Designing a minibinder against ribosome-binding factor A

Target, ribosome-binding factor A from Negativicutes: MSKLRAEKLQALIKQELSNMLLREVKDPRVKFVTITGVEVTNELSYAKIYVSLYGSEKQQEEAWKGLQSCLGYFRTEIAKRIKLRMAPHLSFHKDTSMEYSAHIESILKEIKEKEDHHE

Starting design, a 67-residue helical minibinder: DEEERRKELLLDILTSWFEKYRYYAESGKEDDETLRTLRKIIDERIEVARKNGLDDEVDEIVKLFSQ

This is the structural model for those sequences.
């Protein structure tokens, strides 16, 4: 599969999963989750789904569990909606890339500390 | 380049949180605490984007979602 086709497929998977997460999944634990990226292998056997989790450590743990419970549904639906010969195995990964670098975390920490200091 | 891609990602994420807020606010099925938490997330993502030099883009997104 060409690199261009892989990039188009990654964008389509991201779009479909984001729609399903927002409009179809009713698990309250995933309210504060957004999909930041998708990586597929050249053979479409695996798709890595990068996610951003917001909230306390506990809320993030619950959101992570909620995401895992959706894997079967997402895999089946992605194969149907994108008309893939074989459904790729999906795995969620916390986005610690450019968007969730130490820089981004430092900015969020500053905002939080400012809030606490006003107490 | 990677800097421009990062800025685009920051705006995409901010837009996604605005879309989620609008969806829940229009549905009428979510309580005020959920909407307040989403607003807090949006405010935090706005601050991140502004610190990355995206004030004009943020203002445009805010205007779009506030009608």
């Amino acid at each position: 599969m060409s690199k261009l086709r892989a990039e188009k497929l990654q964008a389509l998977i991201k779009q479909e999963l984001s729609n399903m997460l927002l409009r179809e999944v009713k698990d309250p634990r995933v309210k504060f989750v957004t999909i930041t990226g998708v990586e597929v292998t050249n053979e479409l056997s695996y798709a890595k789904i990068y996610v951003s989790l917001y909230g306390s450590e506990k809320q993030q743990e619950e959101a992570w569990k909620g995401l895992q419970s959706c894997l079967g549904y997402f895999r089946t639906e992605i194969a149907k909606r994108i008309k893939l010969r074989m459904a790729p195995h999906l795995s969620f990964h916390k986005d610690t890339s450019m968007e969730y670098s130490a820089h981004i975390e430092s900015i969020l920490k500053e905002i939080k500390e400012k809030e606490d200091h006003h107490e | 380049d990677e800097e421009e891609r990062r800025k685009e990602l920051l705006l995409d994420i901010l837009t996604s949180w605005f879309e989620k807020y609008r969806y829940y606010a229009e549905s009428g099925k979510e309580d005020d605490e959920t909407l307040r938490t989403l607003r807090k997330i949006i405010d935090e993502r706005i601050e991140v984007a502004r610190k990355n030099g995206l004030d004009d883009e943020v203002d445009e997104i805010v205007k779009l979602f506030s009608q």

The site spanned the target's V30–T36 loop and strand, helical residues L22, R23 and M98, and loop residue Y54. The binder faced it with its first two helices. All structures and outcomes here came from computation, and none was measured. Each mutant was made from, and compared with, the best design so far, called the incumbent. Residues belong to the binder unless marked as the target's.

The first mutant combined E44M and V48Y in helix 2, where the old residues grazed target I111 and I104, respectively. It was predicted to be tolerated, and the incumbent stayed. The pose shifted and M44 packed against target Y54 and I107, while Y48 only brushed target M98 and Y100. The added packing brought no evident net benefit.

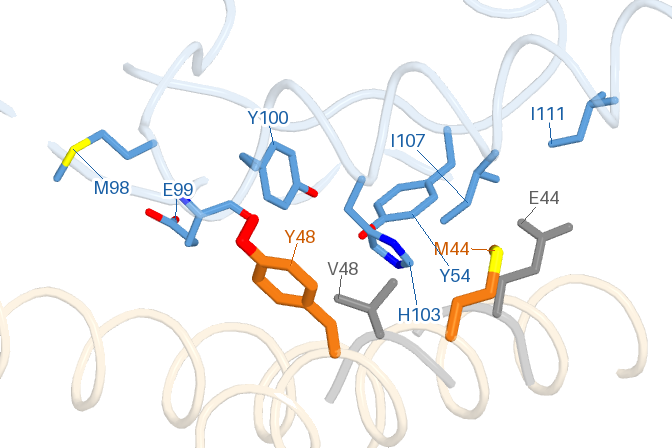
E44M and V48Y near target Y54, M98, Y100 and I107, with old side chains gray, new ones orange and target residues blue. Here and below, any dashes link polar atoms that lie close in one sampled model; the description keeps to bonds found in a majority of the models.

Y23V, Y24W and R45Q came next. Y23 had rested on target L22 and R23, Y24 had grazed target K31, and R45 had grazed target Y100. Predicted stability was essentially unchanged, so none was kept. In a shifted pose, V23 held the same partners and Q45 brushed target M98. W24 packed on target K31 and hydrogen-bonded to the backbone of target L22, a gain the other changes may have offset.

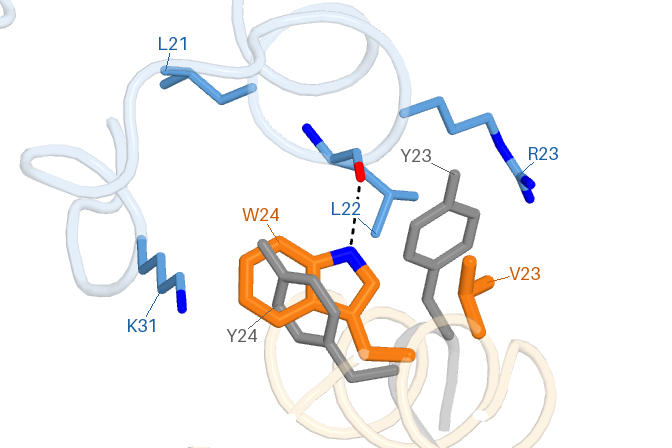
Y23V and Y24W beside target L22, R23 and K31.

I13R and E30K replaced a helix 1 residue lying on target T36 and a loop residue salt-bridged to target K31. The pair was predicted to destabilize the complex, and no reliable pose emerged. Burying arginine in a nonpolar contact, or setting lysine against lysine, could each have been responsible.

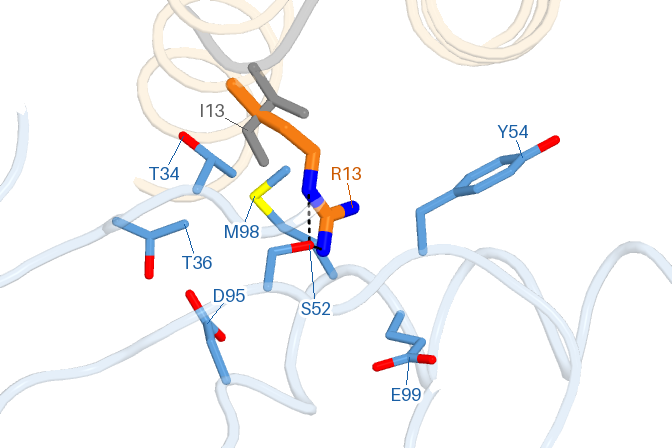
I13R among target T34, T36 and Y54.

W17F, S27E and K51A were made together. W17 had covered target F32, V33 and T34, S27 had no steady partner, and K51 had leaned on target I107. This mutant was predicted to stabilize the complex greatly and became the incumbent. F17 packed on target F32, T34 and Y54, while E27 stayed free and A51 hardly reached the target. I13 gained target T34 and Y54, and S16 hydrogen-bonded to target T34. The smaller ring may have let helix 1 seat better, though W17F was not tested alone.

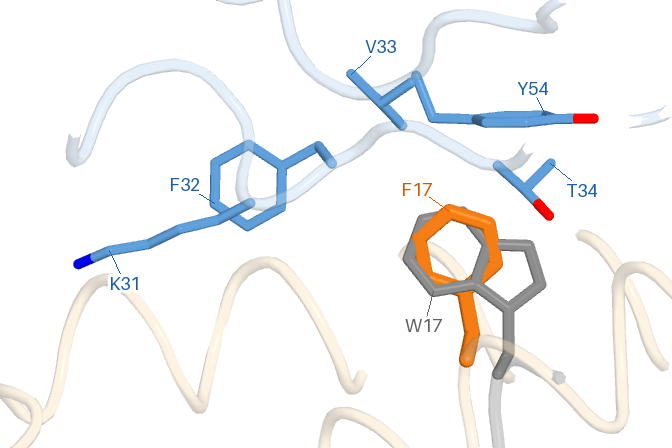
W17F against target F32, V33, T34 and Y54.

Y24W was then paired with K29L. Y24 had lightly touched target L22 and K31, and loop residue K29 had no lasting contact. The result was predicted to be advantageous, and both changes were carried forward. The pose shifted, and W24 again packed on target K31 and bonded to the backbone of target L22, while L29 found no partner. An indole offers both a broad face and an NH donor, which plausibly suited this spot, but K29L may have contributed.

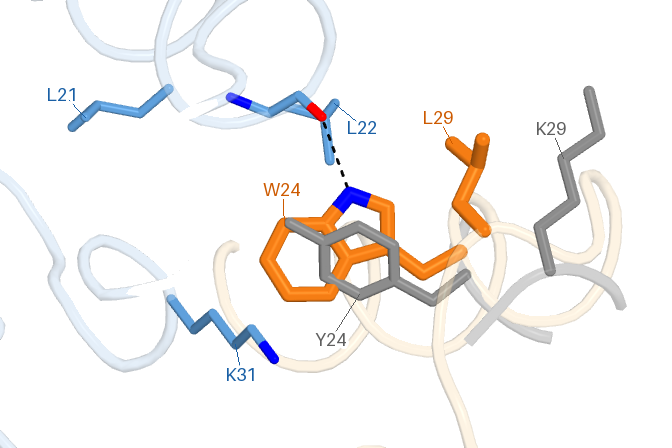
Y24W and K29L, with target L21, L22 and K31.

F17N and K20M altered the ring on target F32, T34 and Y54 and a lysine that lay on target L22 and bonded to the backbone of target V33. They were predicted to be severely damaging. N17 barely reached target T34 and Y54, M20 kept only the packing, and I13 lost target Y54. Asparagine probably could not fill the ring's space, and methionine could not donate the hydrogen bond.

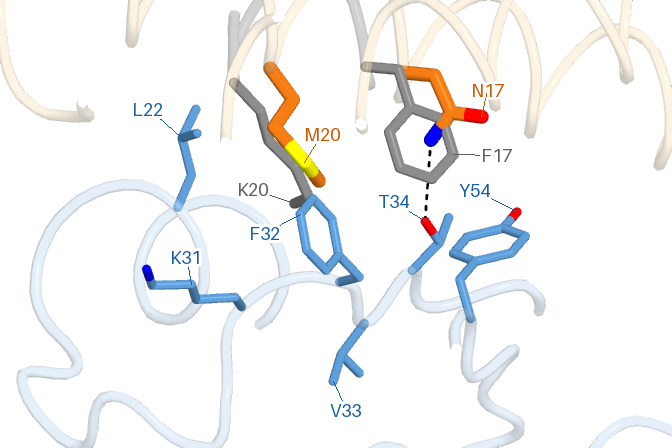
F17N and K20M near target L22, F32, V33, T34 and Y54.

Before L9N and Y23K, L9 sat on target T36 and E99, and Y23 on target L22 and R23. Strong destabilization was predicted. N9 only skimmed target T36, and K23 kept its partners but put a positive charge beside target R23. The hydrogen bonds from S16 and K20 also vanished. Lost nonpolar packing and charge repulsion were both plausible causes.

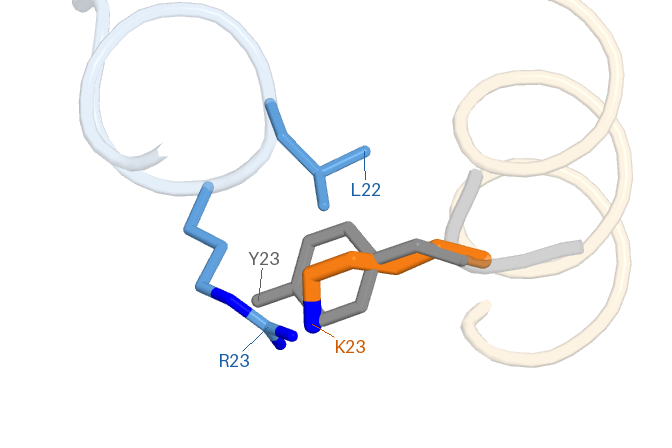
Y23K beside target L22 and R23.

R6Y changed a residue then without a steady partner, and L38K one that packed on target F32. Together they were predicted to be highly damaging, leaving no dependable pose. A charge pressed against the phenylalanine was the likelier culprit, though the changes were not separated.

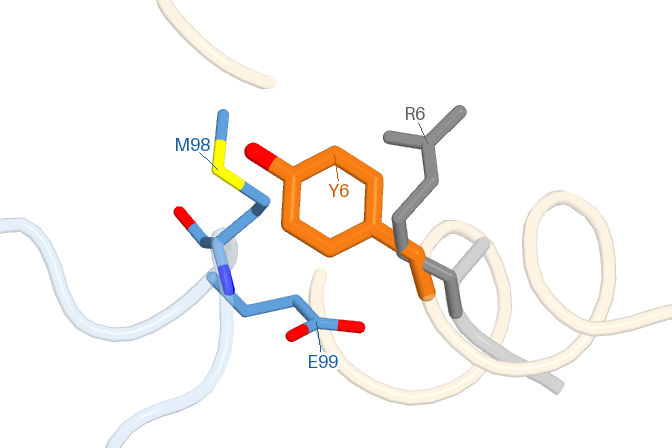
R6Y near target M98 and E99, with the mutant laid onto the incumbent's pose.

Another mutant carried D12T, F17Y and E30D. D12 and E30 had formed salt bridges to target K14 and K31, respectively, and F17 had contacted target F32, T34 and Y54. It was predicted to destabilize the complex. D30 kept its bridge, but T12 could not. Y17 packed on target F32 and bonded to its backbone, while both Y17 and I13 lost target T34 and Y54. Satisfying the hydroxyl may have pulled the ring out of place.

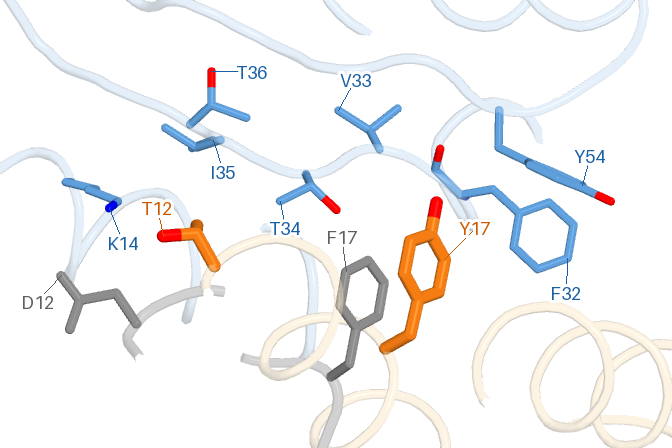
F17Y and D12T, with target K14, F32, T34 and Y54.

I41L and E44D were conservative changes in helix 2, where I41 lay on target F32 and Y54 and E44 had no regular partner. The predicted damage was large. L41 kept the same partners and D44 had none, but F17 lost target F32 and T34, and S16 lost its hydrogen bond. Leucine's different branching may have disturbed helix 1, and aspartate may have weakened helix 2.

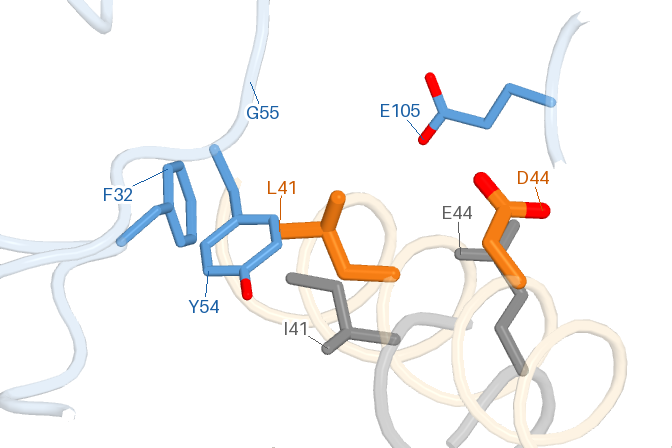
I41L and E44D near target F32 and Y54.

E19D and I41V shortened a side chain grazing target L22 and the isoleucine on target F32 and Y54. This too was predicted to be damaging, though less so. D19 still grazed target L22, but V41 lost target F32. The pose shifted, and a new salt bridge from R5 to target D95 came with losses at I13, F17 and the binder's T34. Valine was perhaps too short to span both rings.

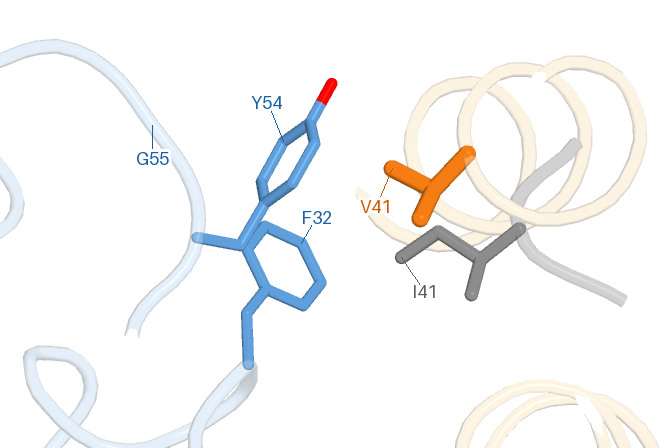
I41V beside target F32 and Y54.

E19Q and E30G removed two acids, one grazing target L22 and the other packed against and salt-bridged to target K31. The mutant was predicted to stabilize the complex and took over as incumbent. Q19 still grazed target L22, and G30 had no steady contact. L10 gained target M98, and K20 moved its backbone hydrogen bond from target V33 to target K31. The salt bridge was apparently dispensable, and glycine may have eased the loop's turn.

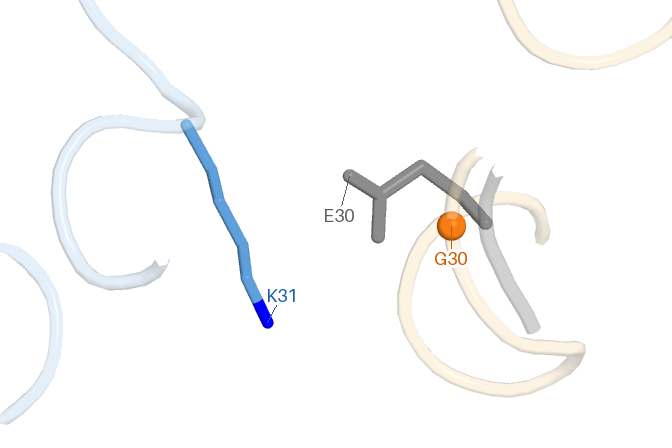
E30G near target K31.

R45Q and K63A changed an arginine now resting on target Y54 and a helix 3 lysine with no steady contact. Destabilization was predicted. Q45 scarcely touched the tyrosine, and A63 remained unengaged. Arginine's long, flat-ended side chain probably mattered here, whereas R45Q had been tolerated in an earlier mutant when R45 made little contact.

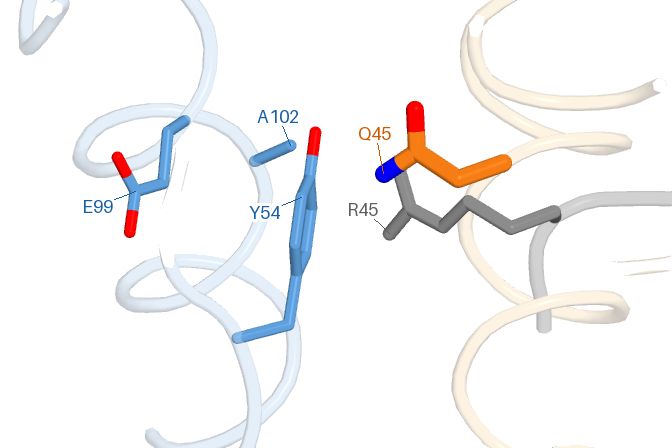
R45Q beside target Y54.

L10Q, S16T and D31S followed. L10 had packed on target M98, S16 had hydrogen-bonded to target T34, and D31 had no stable partner. The set was predicted to be damaging. Q10 still met target M98 and S31 stayed free, but T16 lost the bond and I13 lost target T36. Threonine's extra methyl may have crowded the strand.

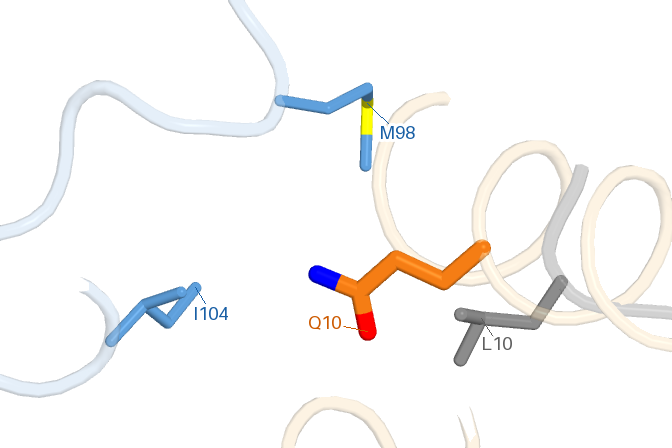
L10Q near target M98 and I104.

D12E, S16T and L38V altered residues that, respectively, grazed target K14, bonded to target T34 and lay on target F32. They were predicted to destabilize the complex. E12 gained a salt bridge to target K14 and V38 kept its partner. However, T16 packed on target T34 without bonding, and I13 lost that residue, again suggesting crowding.

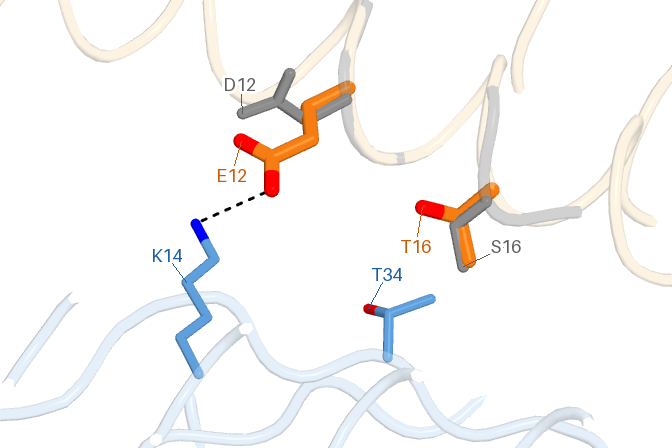
D12E and S16T with target K14 and T34.

Y23V and L38V trimmed the side chains on target L22 and R23 and on target F32, respectively. The prediction was for a less stable complex. Both valines kept their partners, E27 gained a salt bridge to target R23, and K20's bond returned to target V33. These contacts did not explain the decline, though smaller side chains may have buried less surface.

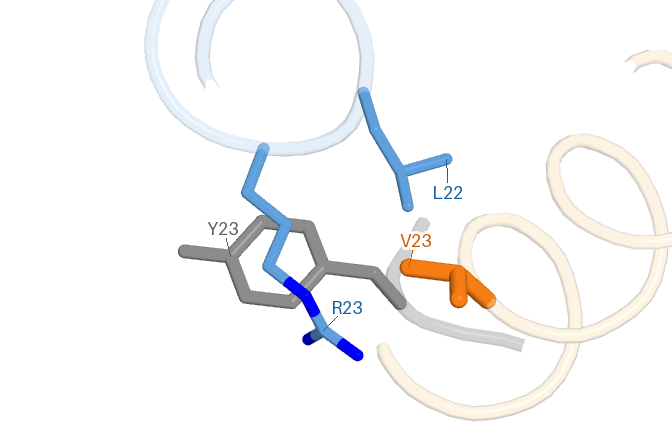
Y23V against target L22 and R23.

S16T was also tried with V48I, where S16 had bonded to target T34 and V48 had no steady contact. This was predicted to be damaging. I48 reached target I104 and L108, but T16 again traded its bond for packing, and I13 lost target T34 and T36. Every mutant containing S16T thus loosened I13, which implicated the threonine without isolating it.

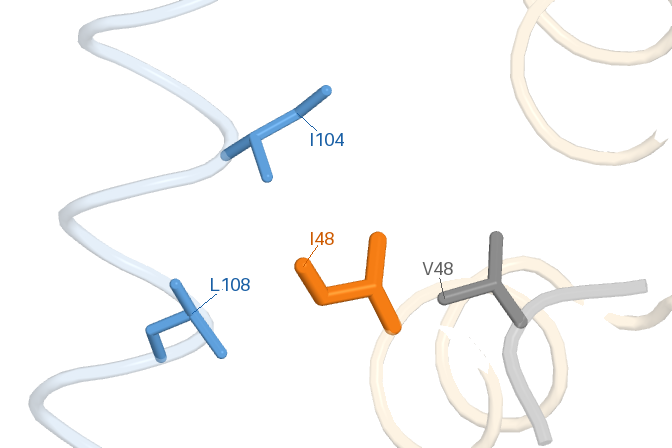
V48I near target I104 and L108.

The best design carried W17F, E19Q, Y24W, S27E, K29L, E30G and K51A. It was predicted to form a far more stable complex than the start, with a confidently modelled interface.

Final design: DEEERRKELLLDILTSFFQKYRYWAEEGLGDDETLRTLRKIIDERIEVARANGLDDEVDEIVKLFSQ

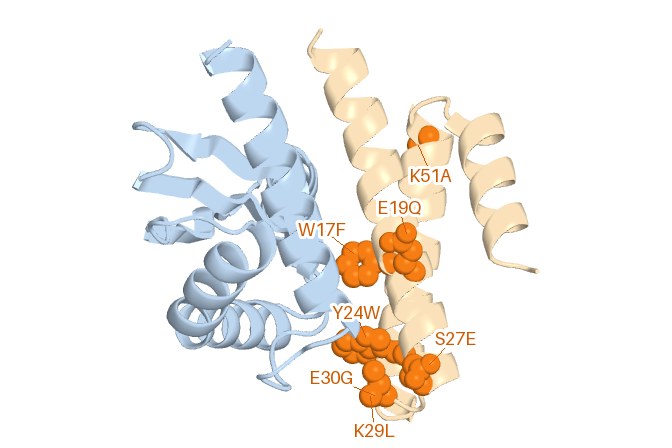
The final complex, target pale blue and binder pale orange, with side chains that differ from the start as orange spheres.

Overall, the predictions favored close nonpolar packing around target F32, T34 and Y54. That meant phenylalanine at 17, isoleucine at 13 and 41, leucine at 38 and arginine at 45, with the binder's T34 and T37 also covering target F32. Leucines at 9 and 10 suited target M98, and Y23 and W24 suited the patch formed by target L22, R23 and K31. Hydrogen bonds from a small serine at 16, lysine at 20 and tryptophan at 24 completed the interface.

The predictions disfavored mutants with positive charges at 13, 23, 30 or 38, polar groups at 9 or 17, threonine at 16, or a reshaped side chain at 41, although changes always came in groups. New salt bridges and peripheral packing did not make up for disturbing the central patch.